Side-chain swaps in a nanobody designed against arsenate reductase

The target was arsenate reductase (glutaredoxin) from Pseudomonadota: MITYTLYHNPRCSKSRQTLSLLEQHGITPNIVLYLKTPPSPAILASCLTALGLSPRALLRTQEEAYTTLNLASEQCTDAQLLQAMSDNPALIERPIVMKQTADSCQAILGRPPENVLQLLSQ

The starting nanobody, numbered sequentially along its chain, was: QVQLVEYGGGSVQAGGYLRLSCVASGSISFIDTAGWYRQAPGKERELVASITYLGITNYADSVKGRFTISRDNAKNTVYLQMNSLKPEDTAVYYCAADIYDDDDVEYWGQGTQVTVSS

Predicted structure:
């Protein structure tokens, strides 16, 4: 069984276009409105593992919270960055698409949305 | 409004290299996500490589290991280094990008021809 999860911001065109591409390919993903239901640090860590990215790669550095919380500091640990994203979900880069199979978990950022097509080639 | 202009196209023999650049002008905001696309005659346009503002890259399988996308944010410029070129890389190459906080608008260049002869 293959399931797709989309961490979605409906106000983001890249997020909407990514959803549209998934639907065009017959996929109805589980939608997580992450700004309203922020993922926990543990969920974020799982996403980053599947993406193959460090926490800093997922941070939107132009957001007010990035500056206010001094997240540019090299003293911030990965755990602190994950907690900051969970507490301030606007910091999270989007959209994230997770593909789960019986044997694996893969992910990609839909930026640009066409990147999601890499998940659809089995 | 942002304008994108591609440079660096041309003709090379198989095994050669080219470096494309995409220069953005006309905006005080910065390029957020950028990509290089290509379209060969009679084929659909395909995404070749992409890069986020923070430098996260993705590549089409057909170019992975041969092409490298990079960016210089101070110059509003995105690059595509194309090594080990093959005749099947022959296409018009387009740069496309969006601007931070103007997520609903995607800008495209006019394209630059790349021709790889055997």
């Amino acid at each position: 069984m293959i399931t797709y999860t989309l961490y979605h911001n409906p106000r983001c065109s890249k997020s909407r276009q990514t959803l549209s591409l998934l639907e065009q390919h017959g996929i109805t993903p589980n939608i997580v409105l992450y700004l309203k239901t922020p993922p926990s640090p543990a969920i974020l860590a799982s996403c980053l593992t599947a993406l193959g990215l460090s926490p800093r790669a997922l941070l939107r550095t132009q957001e007010e919270a990035y500056t206010t919380l001094n997240l540019a500091s090299e003293q911030c640990t990965d755990a602190q960055l994950l907690q900051a994203m969970s507490d301030n979900p606007a910091l999270i880069e989007r959209p994230i698409v997770m593909k789960q199979t019986a044997d694996s978990c893969q992910a990609i950022l839909g930026r640009p949305p066409e990147n999601v097509l890499q998940l659809l080639s089995q | 409004q942002v304008q994108l202009v591609e440079y660096g196209g041309g003709s090379v023999q198989a095994g050669g290299y080219l470096r494309l650049s995409c220069v953005a002008s006309g905006s005080i905001s910065f390029i957020d996500t950028a990509g290089w696309y290509r379209q060969a005659p009679g084929k659909e346009r395909e995404l070749v490589a992409s890069i986020t503002y923070l430098g996260i890259t993705n590549y089409a399988d057909s170019v992975k290991g041969r092409f490298t996308i990079s960016r210089d944010n101070a110059k509003n410029t995105v690059y595509l280094q194309m090594n080990s070129l093959k005749p099947e890389d022959t296409a018009v190459y387009y740069c496309a990008a969006d601007i931070y906080d103007d997520d609903d608008v995607e800008y495209w260049g006019q394209g630059t021809q790349v021709t790889v002869s055997s």

All structures were generated by modelling, and the effects on binding were predicted from them rather than measured.

The first candidate carried D104->W in CDR3, and what happened to its predicted binding was that it fell sharply. The binder's D104 had formed a salt bridge with R16 of the target, whereas the tryptophan variant could not be placed on the target with confidence. Trading a small anion for a bulky neutral ring removed the charge pairing and may also have crowded the site.

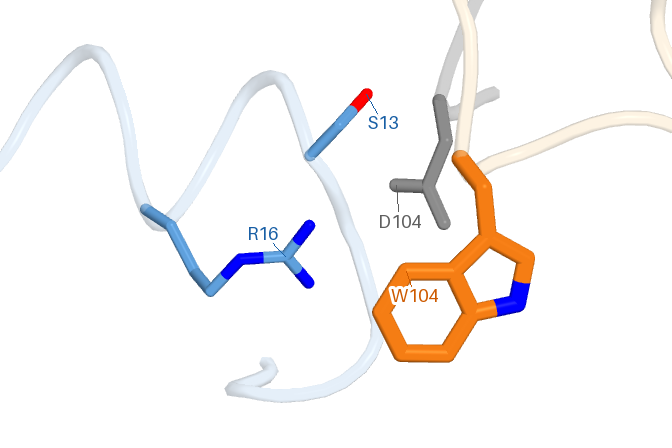
D104->W is shown near target S13 and R16, with the old side chain in gray, the new one in orange and target residues in blue. Here and below, any dashes link polar atoms that lie close in one sampled model; the discussion ignores those that don't recur across predictions.

Predicted affinity following D103->R, at the neighbouring position, turned out far lower. The aspartate had hydrogen-bonded through its backbone to the target's S13 and paired its charge with R111. Arginine left no reliable model of the complex, plausibly because it brought a positive charge to a surface already bearing K14, R94 and R111.

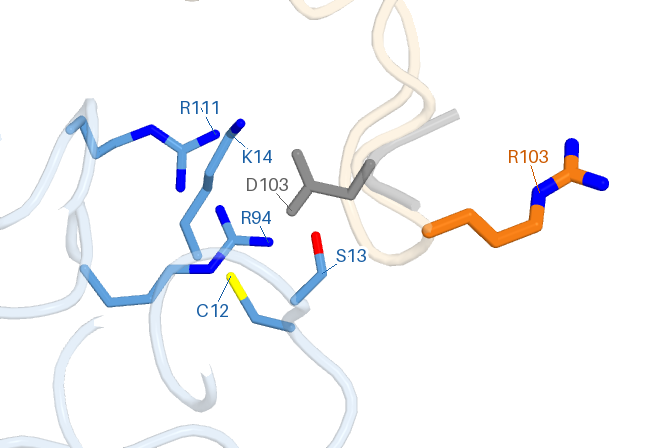
D103->R is shown with target C12, S13, K14, R94 and R111.

The candidate I56->H + D103->I behaved in the modelling as a severely compromised binder. In CDR2, I56 had rested against the target's L53 and A57, a nonpolar patch probably ill suited to a polar ring, while isoleucine at 103 could not pair with target R111. No dependable binding arrangement emerged, and the loss could not be divided between the swaps.

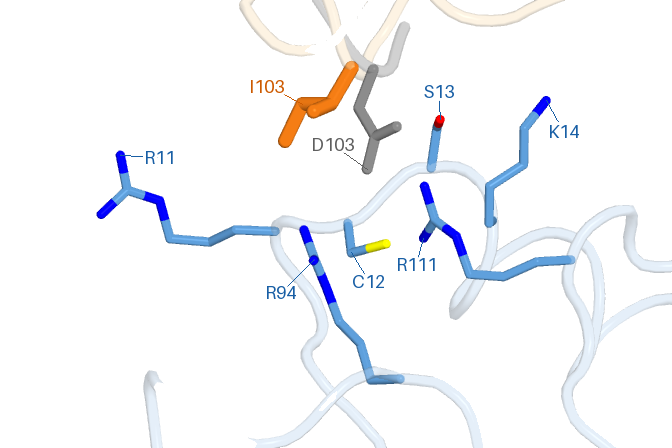
D103->I is shown with target R11, C12, S13, K14, R94 and R111.

The thing to know about F30->V + D32->E, both in CDR1, is that the pair was predicted to weaken the interaction. Valine lay against the target's Q62, as phenylalanine had. Glutamate kept the salt bridge to target R111 and added one to R60, though it remained near the like-charged E93, and the binder's D104 also reached R111. These contacts did not explain the decline, and the starting nanobody remained the best design so far.

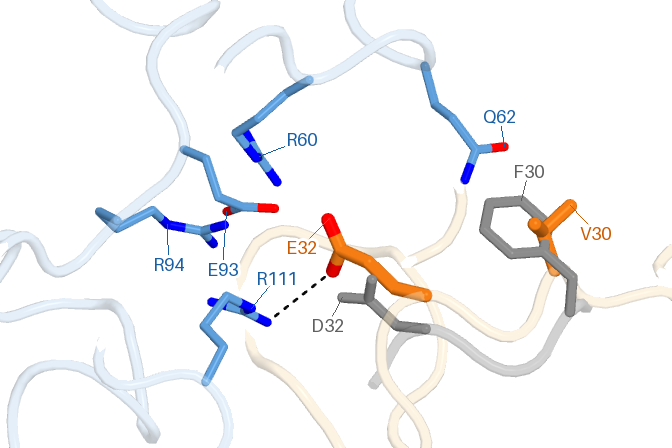
F30->V + D32->E is shown with target R60, Q62, E93, R94 and R111.

For the D98->E candidate, modelled binding deteriorated greatly. D98, in CDR3, had lain against the target's K14 and formed salt bridges with both K14 and R111. Glutamate preserved the charge, yet the complex could no longer be modelled convincingly. One added methylene was enough, which suggested that the carboxylate had to sit at a particular distance from the backbone to serve these partners.

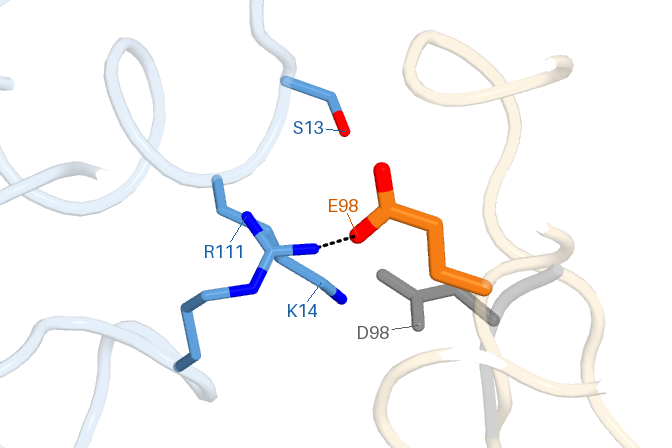
D98->E is shown with target S13, K14 and R111.

Predicted affinity for the L54->N candidate went up. Leucine at this CDR2 position had leaned on the target's A57 and T61; asparagine instead made a hydrogen bond to the backbone of L59. The two side chains are similar in size, so the gain probably came from offering an amide to an available backbone group. This became the best design so far, and later candidates inherited N54.

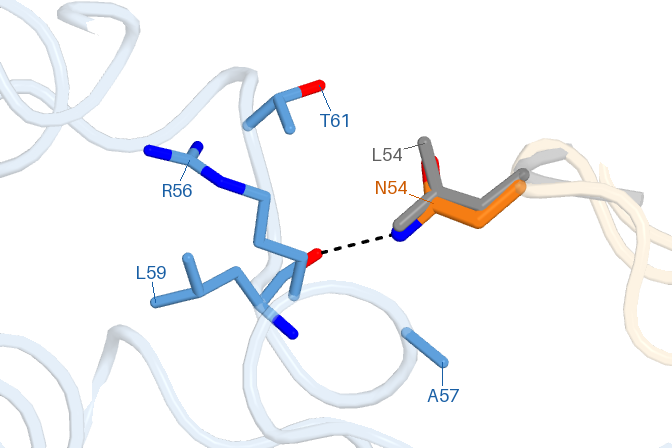
L54->N is shown with target R56, A57, L59 and T61.

With F30->N + T33->D in CDR1, computed binding dropped steeply. Residue 30 only grazed the target's Q62 before and after. T33 had hydrogen-bonded to target R111 and nestled against R111 and P112; aspartate made a salt bridge with R111 but gave up P112 and sat near the negative E93. Although the binder's N54 gained a bond to the A57 backbone, its framework residues Y37 and L47 lost hold of target E114. The new charge pair apparently could not offset the wider disturbance.

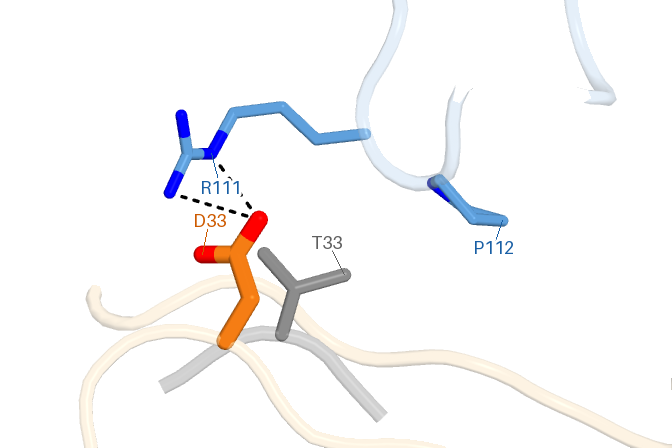
T33->D is shown with target R111 and P112.

Affinity following F30->S + Y100->L was predicted to be higher. F30 had scarcely reached the target's Q62, and serine made no lasting contact. In CDR3, leucine packed against Q62 just as tyrosine had in the best design so far. Nearby, the binder's D103 gained salt bridges with target R94 and R111, so shedding aromatic bulk may have let the loop settle closer to these charges. Neither swap could be credited alone, and both were carried forward with N54.

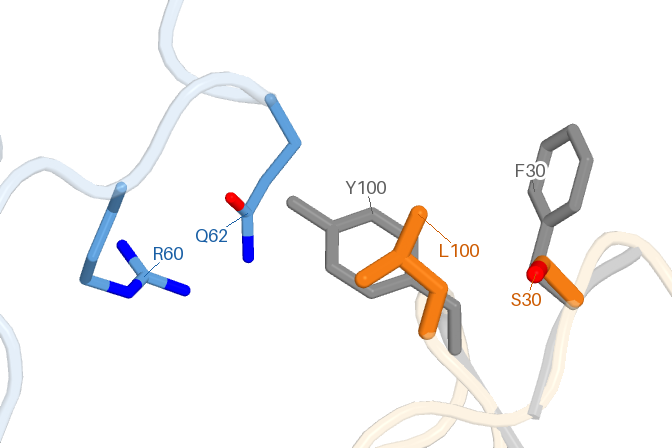
F30->S + Y100->L is shown with target R60 and Q62.

The CDR2 candidate N54->L + I56->F behaved as a much poorer binder in the predictions. N54 had by then been bonding to the target backbone at A57 and L59, whereas the restored leucine merely brushed R56. Phenylalanine still covered target L53 and A57. Elsewhere, the binder's T33 left P112, and its D103 lost the bond to S13 while finding a salt bridge with R60. Losing the amide probably mattered, and the larger ring may have shifted the binder as well.

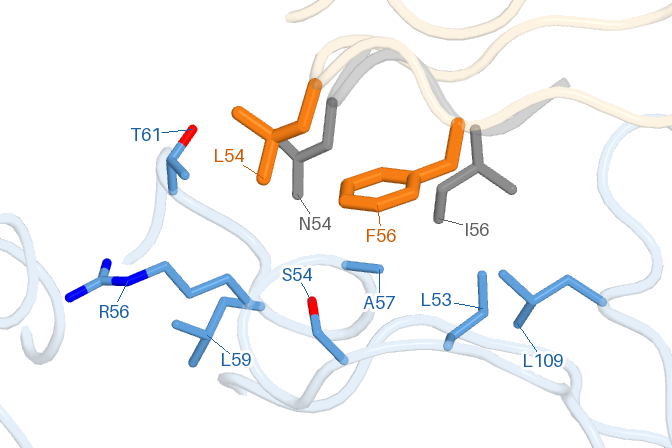
N54->L + I56->F is shown with target residues including L53, R56, A57 and L59.

The swaps Y53->Q + D103->I weakened the predicted interaction. Binder residue 53, in CDR2, stayed peripheral, with tyrosine skimming the target's T61 and glutamine skimming T61 and Q62. Isoleucine at 103 retained the backbone hydrogen bond to target S13 but forfeited the salt bridges with R94 and R111. The missing charge was the likelier cause, although the swaps were not separated.

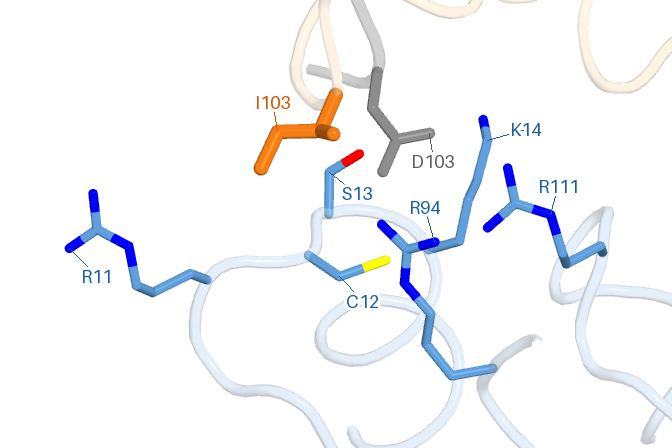
D103->I is shown beside target R11, C12, S13, K14, R94 and R111.

For the T33->S candidate, binding was expected to deteriorate. Threonine had both hydrogen-bonded to the target's R111 and packed against R111 and P112, while serine made only glancing contact with R111. Since serine keeps the hydroxyl, the result pointed to the methyl group, which probably filled space beside the proline and held the hydroxyl in a useful orientation.

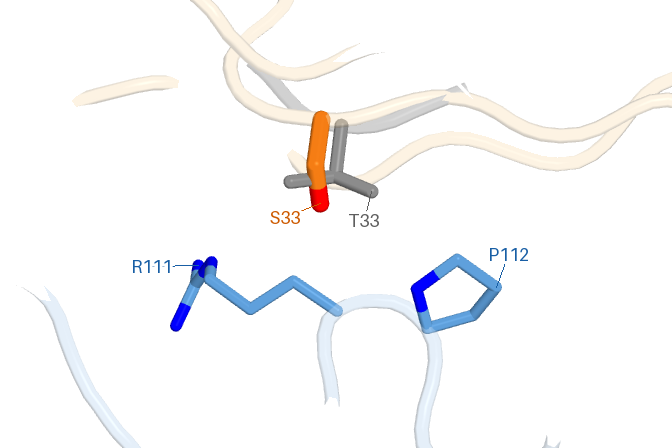
T33->S is shown with target R111 and P112.

Predicted affinity for N58->W + D103->V went down. In CDR2, N58 had rested on the target's N115 and hydrogen-bonded to Q118; tryptophan lay on P112 and bonded to N115. Valine kept a backbone bond to target S13 and touched R11, but could not pair with R94 or R111. The interface also rearranged: the binder's D32 turned from R111 to R60 and Q62, and its T33 lost its packing on R111 and P112 as T52 moved against R111. The new contacts seemed a poor exchange for the old.

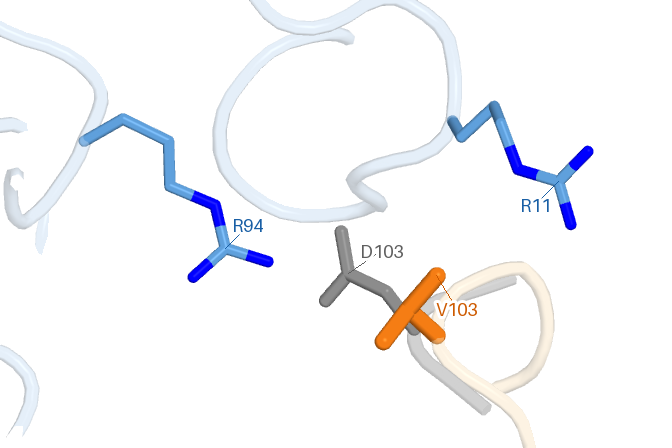
D103->V is shown with target R11 and R94, the earlier binder being laid onto the new pose.

What happened to modelled binding with D103->Y + D104->T was that it declined. These swaps removed adjacent negative charges from CDR3, and with them the salt bridges to the target's R94, R111 and R16; the backbone bond to S13 went too. Tyrosine only skirted R11, S13 and R94, and threonine hardly met S13. Neutral hydroxyls appeared to be weak substitutes for carboxylates on this arginine-rich surface.

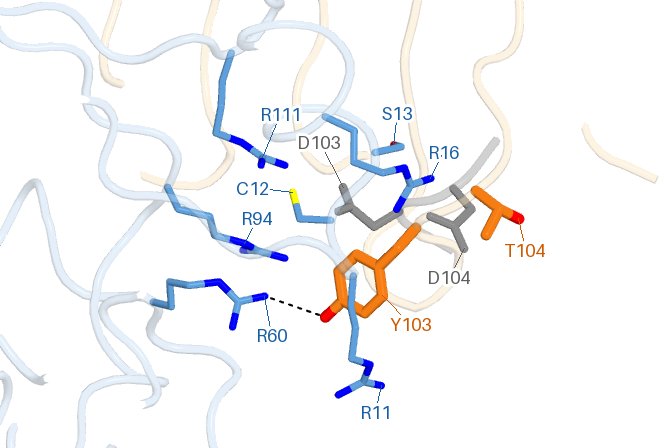
D103->Y + D104->T is shown with target residues including S13, R16, R94 and R111.

Computed affinity following S50->H + E106->R turned out much lower. S50, in CDR2, had fitted against the target's P112 and hydrogen-bonded to N115, while E106, in CDR3, lay just within reach of target K14. The variant found no trustworthy position on the target. Histidine may have been too large for the serine's place, arginine may have been repelled by the lysine, or both.

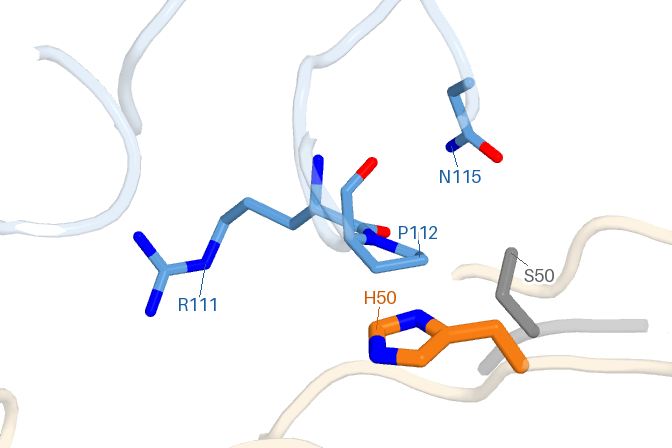
S50->H is shown with target R111, P112 and N115.

The I56->S candidate behaved as a greatly weakened binder in the modelling. Isoleucine had packed against the target's L53 and A57, and serine barely reached either. A short polar side chain presumably left this hydrophobic patch poorly covered. Because the swap was made alone, it showed how much the predictions depended on this position.

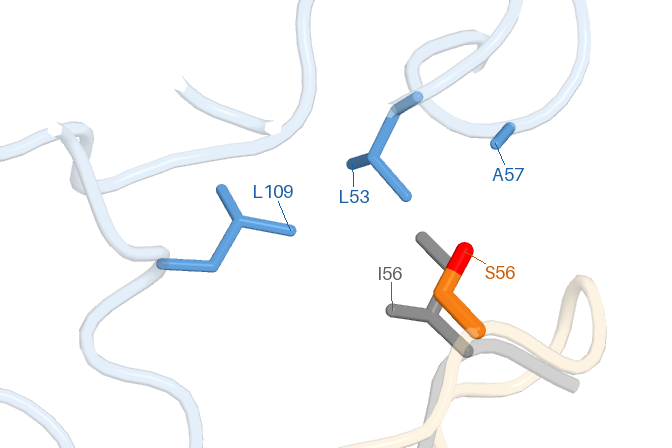
I56->S is shown with target L53, A57 and L109.

The combination S50->L + I56->W was predicted to weaken the interaction drastically. Leucine removed the hydroxyl that had bonded to the target's N115 and added bulk beside P112, while tryptophan put a large ring where isoleucine had met L53 and A57. No credible complex resulted. Crowding was a reasonable inference, since both swaps enlarged side chains already in contact with the target, but neither could be singled out.

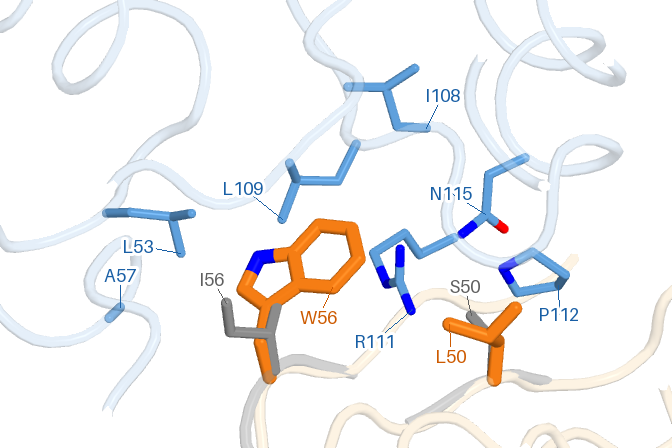
S50->L + I56->W is shown laid onto the earlier design's pose, with target residues including L53, A57, P112 and N115.

For the I56->V candidate, predicted binding improved, and the swap was kept. Valine preserved the packing against the target's L53 and A57 despite being one carbon smaller, and the binder's N54 gained a hydrogen bond to the backbone of target R56. Unlike serine, valine remained branched and nonpolar, so it probably covered the patch while allowing CDR2 to approach a little more closely.

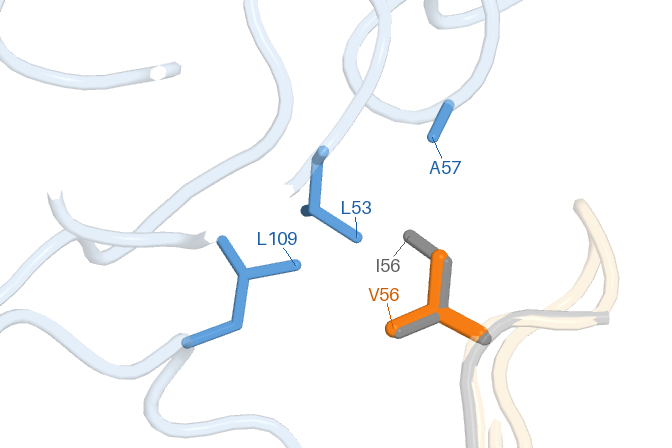
I56->V is shown with target L53, A57 and L109.

The best design overall combined F30->S + L54->N + I56->V + Y100->L. It had a confidently modelled interface and was predicted to bind far better than the starting nanobody.

Its sequence was: QVQLVEYGGGSVQAGGYLRLSCVASGSISSIDTAGWYRQAPGKERELVASITYNGVTNYADSVKGRFTISRDNAKNTVYLQMNSLKPEDTAVYYCAADILDDDDVEYWGQGTQVTVSS

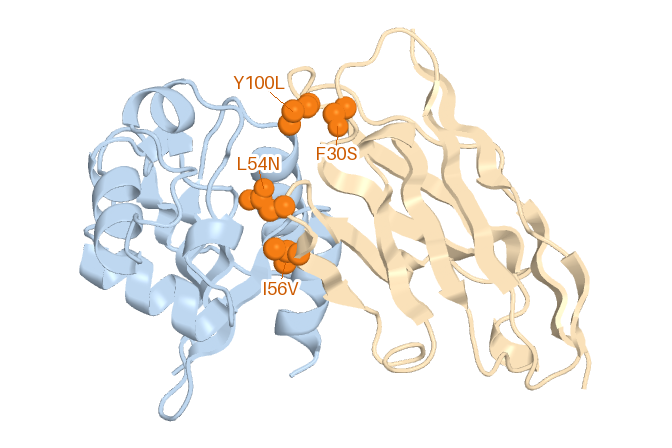
The final complex is shown with the target in pale blue, the binder in pale orange and the side chains that differ from the start as orange spheres.

Taken together, the predictions favored a binder that met the target's basic surface with short acidic side chains. In the final model, the binder's D98 paired with K14 and R111, D103 with R94, D104 with R16, and D32 with R111. Position 33 preferred threonine, whose hydroxyl and methyl suited target R111 and P112. Beside these, the binder's small S50, together with Y37, L47, N58 and the backbone of Y59, held the stretch of target from P112 to Q118.

Around target L53 to L59, the predictions favored an amide at binder position 54 to engage the backbone and a compact, branched hydrophobe at 56 to cover L53 and A57. Aromatic rings at 30 and 100 were dispensable when replaced together by serine and leucine. The changes to avoid were lengthening D98, removing or reversing the charge at 103 or 104, shortening T33, and making 56 polar. Bulky residues at 50, 56 and 58 were also disfavored, although each was tested only alongside another swap.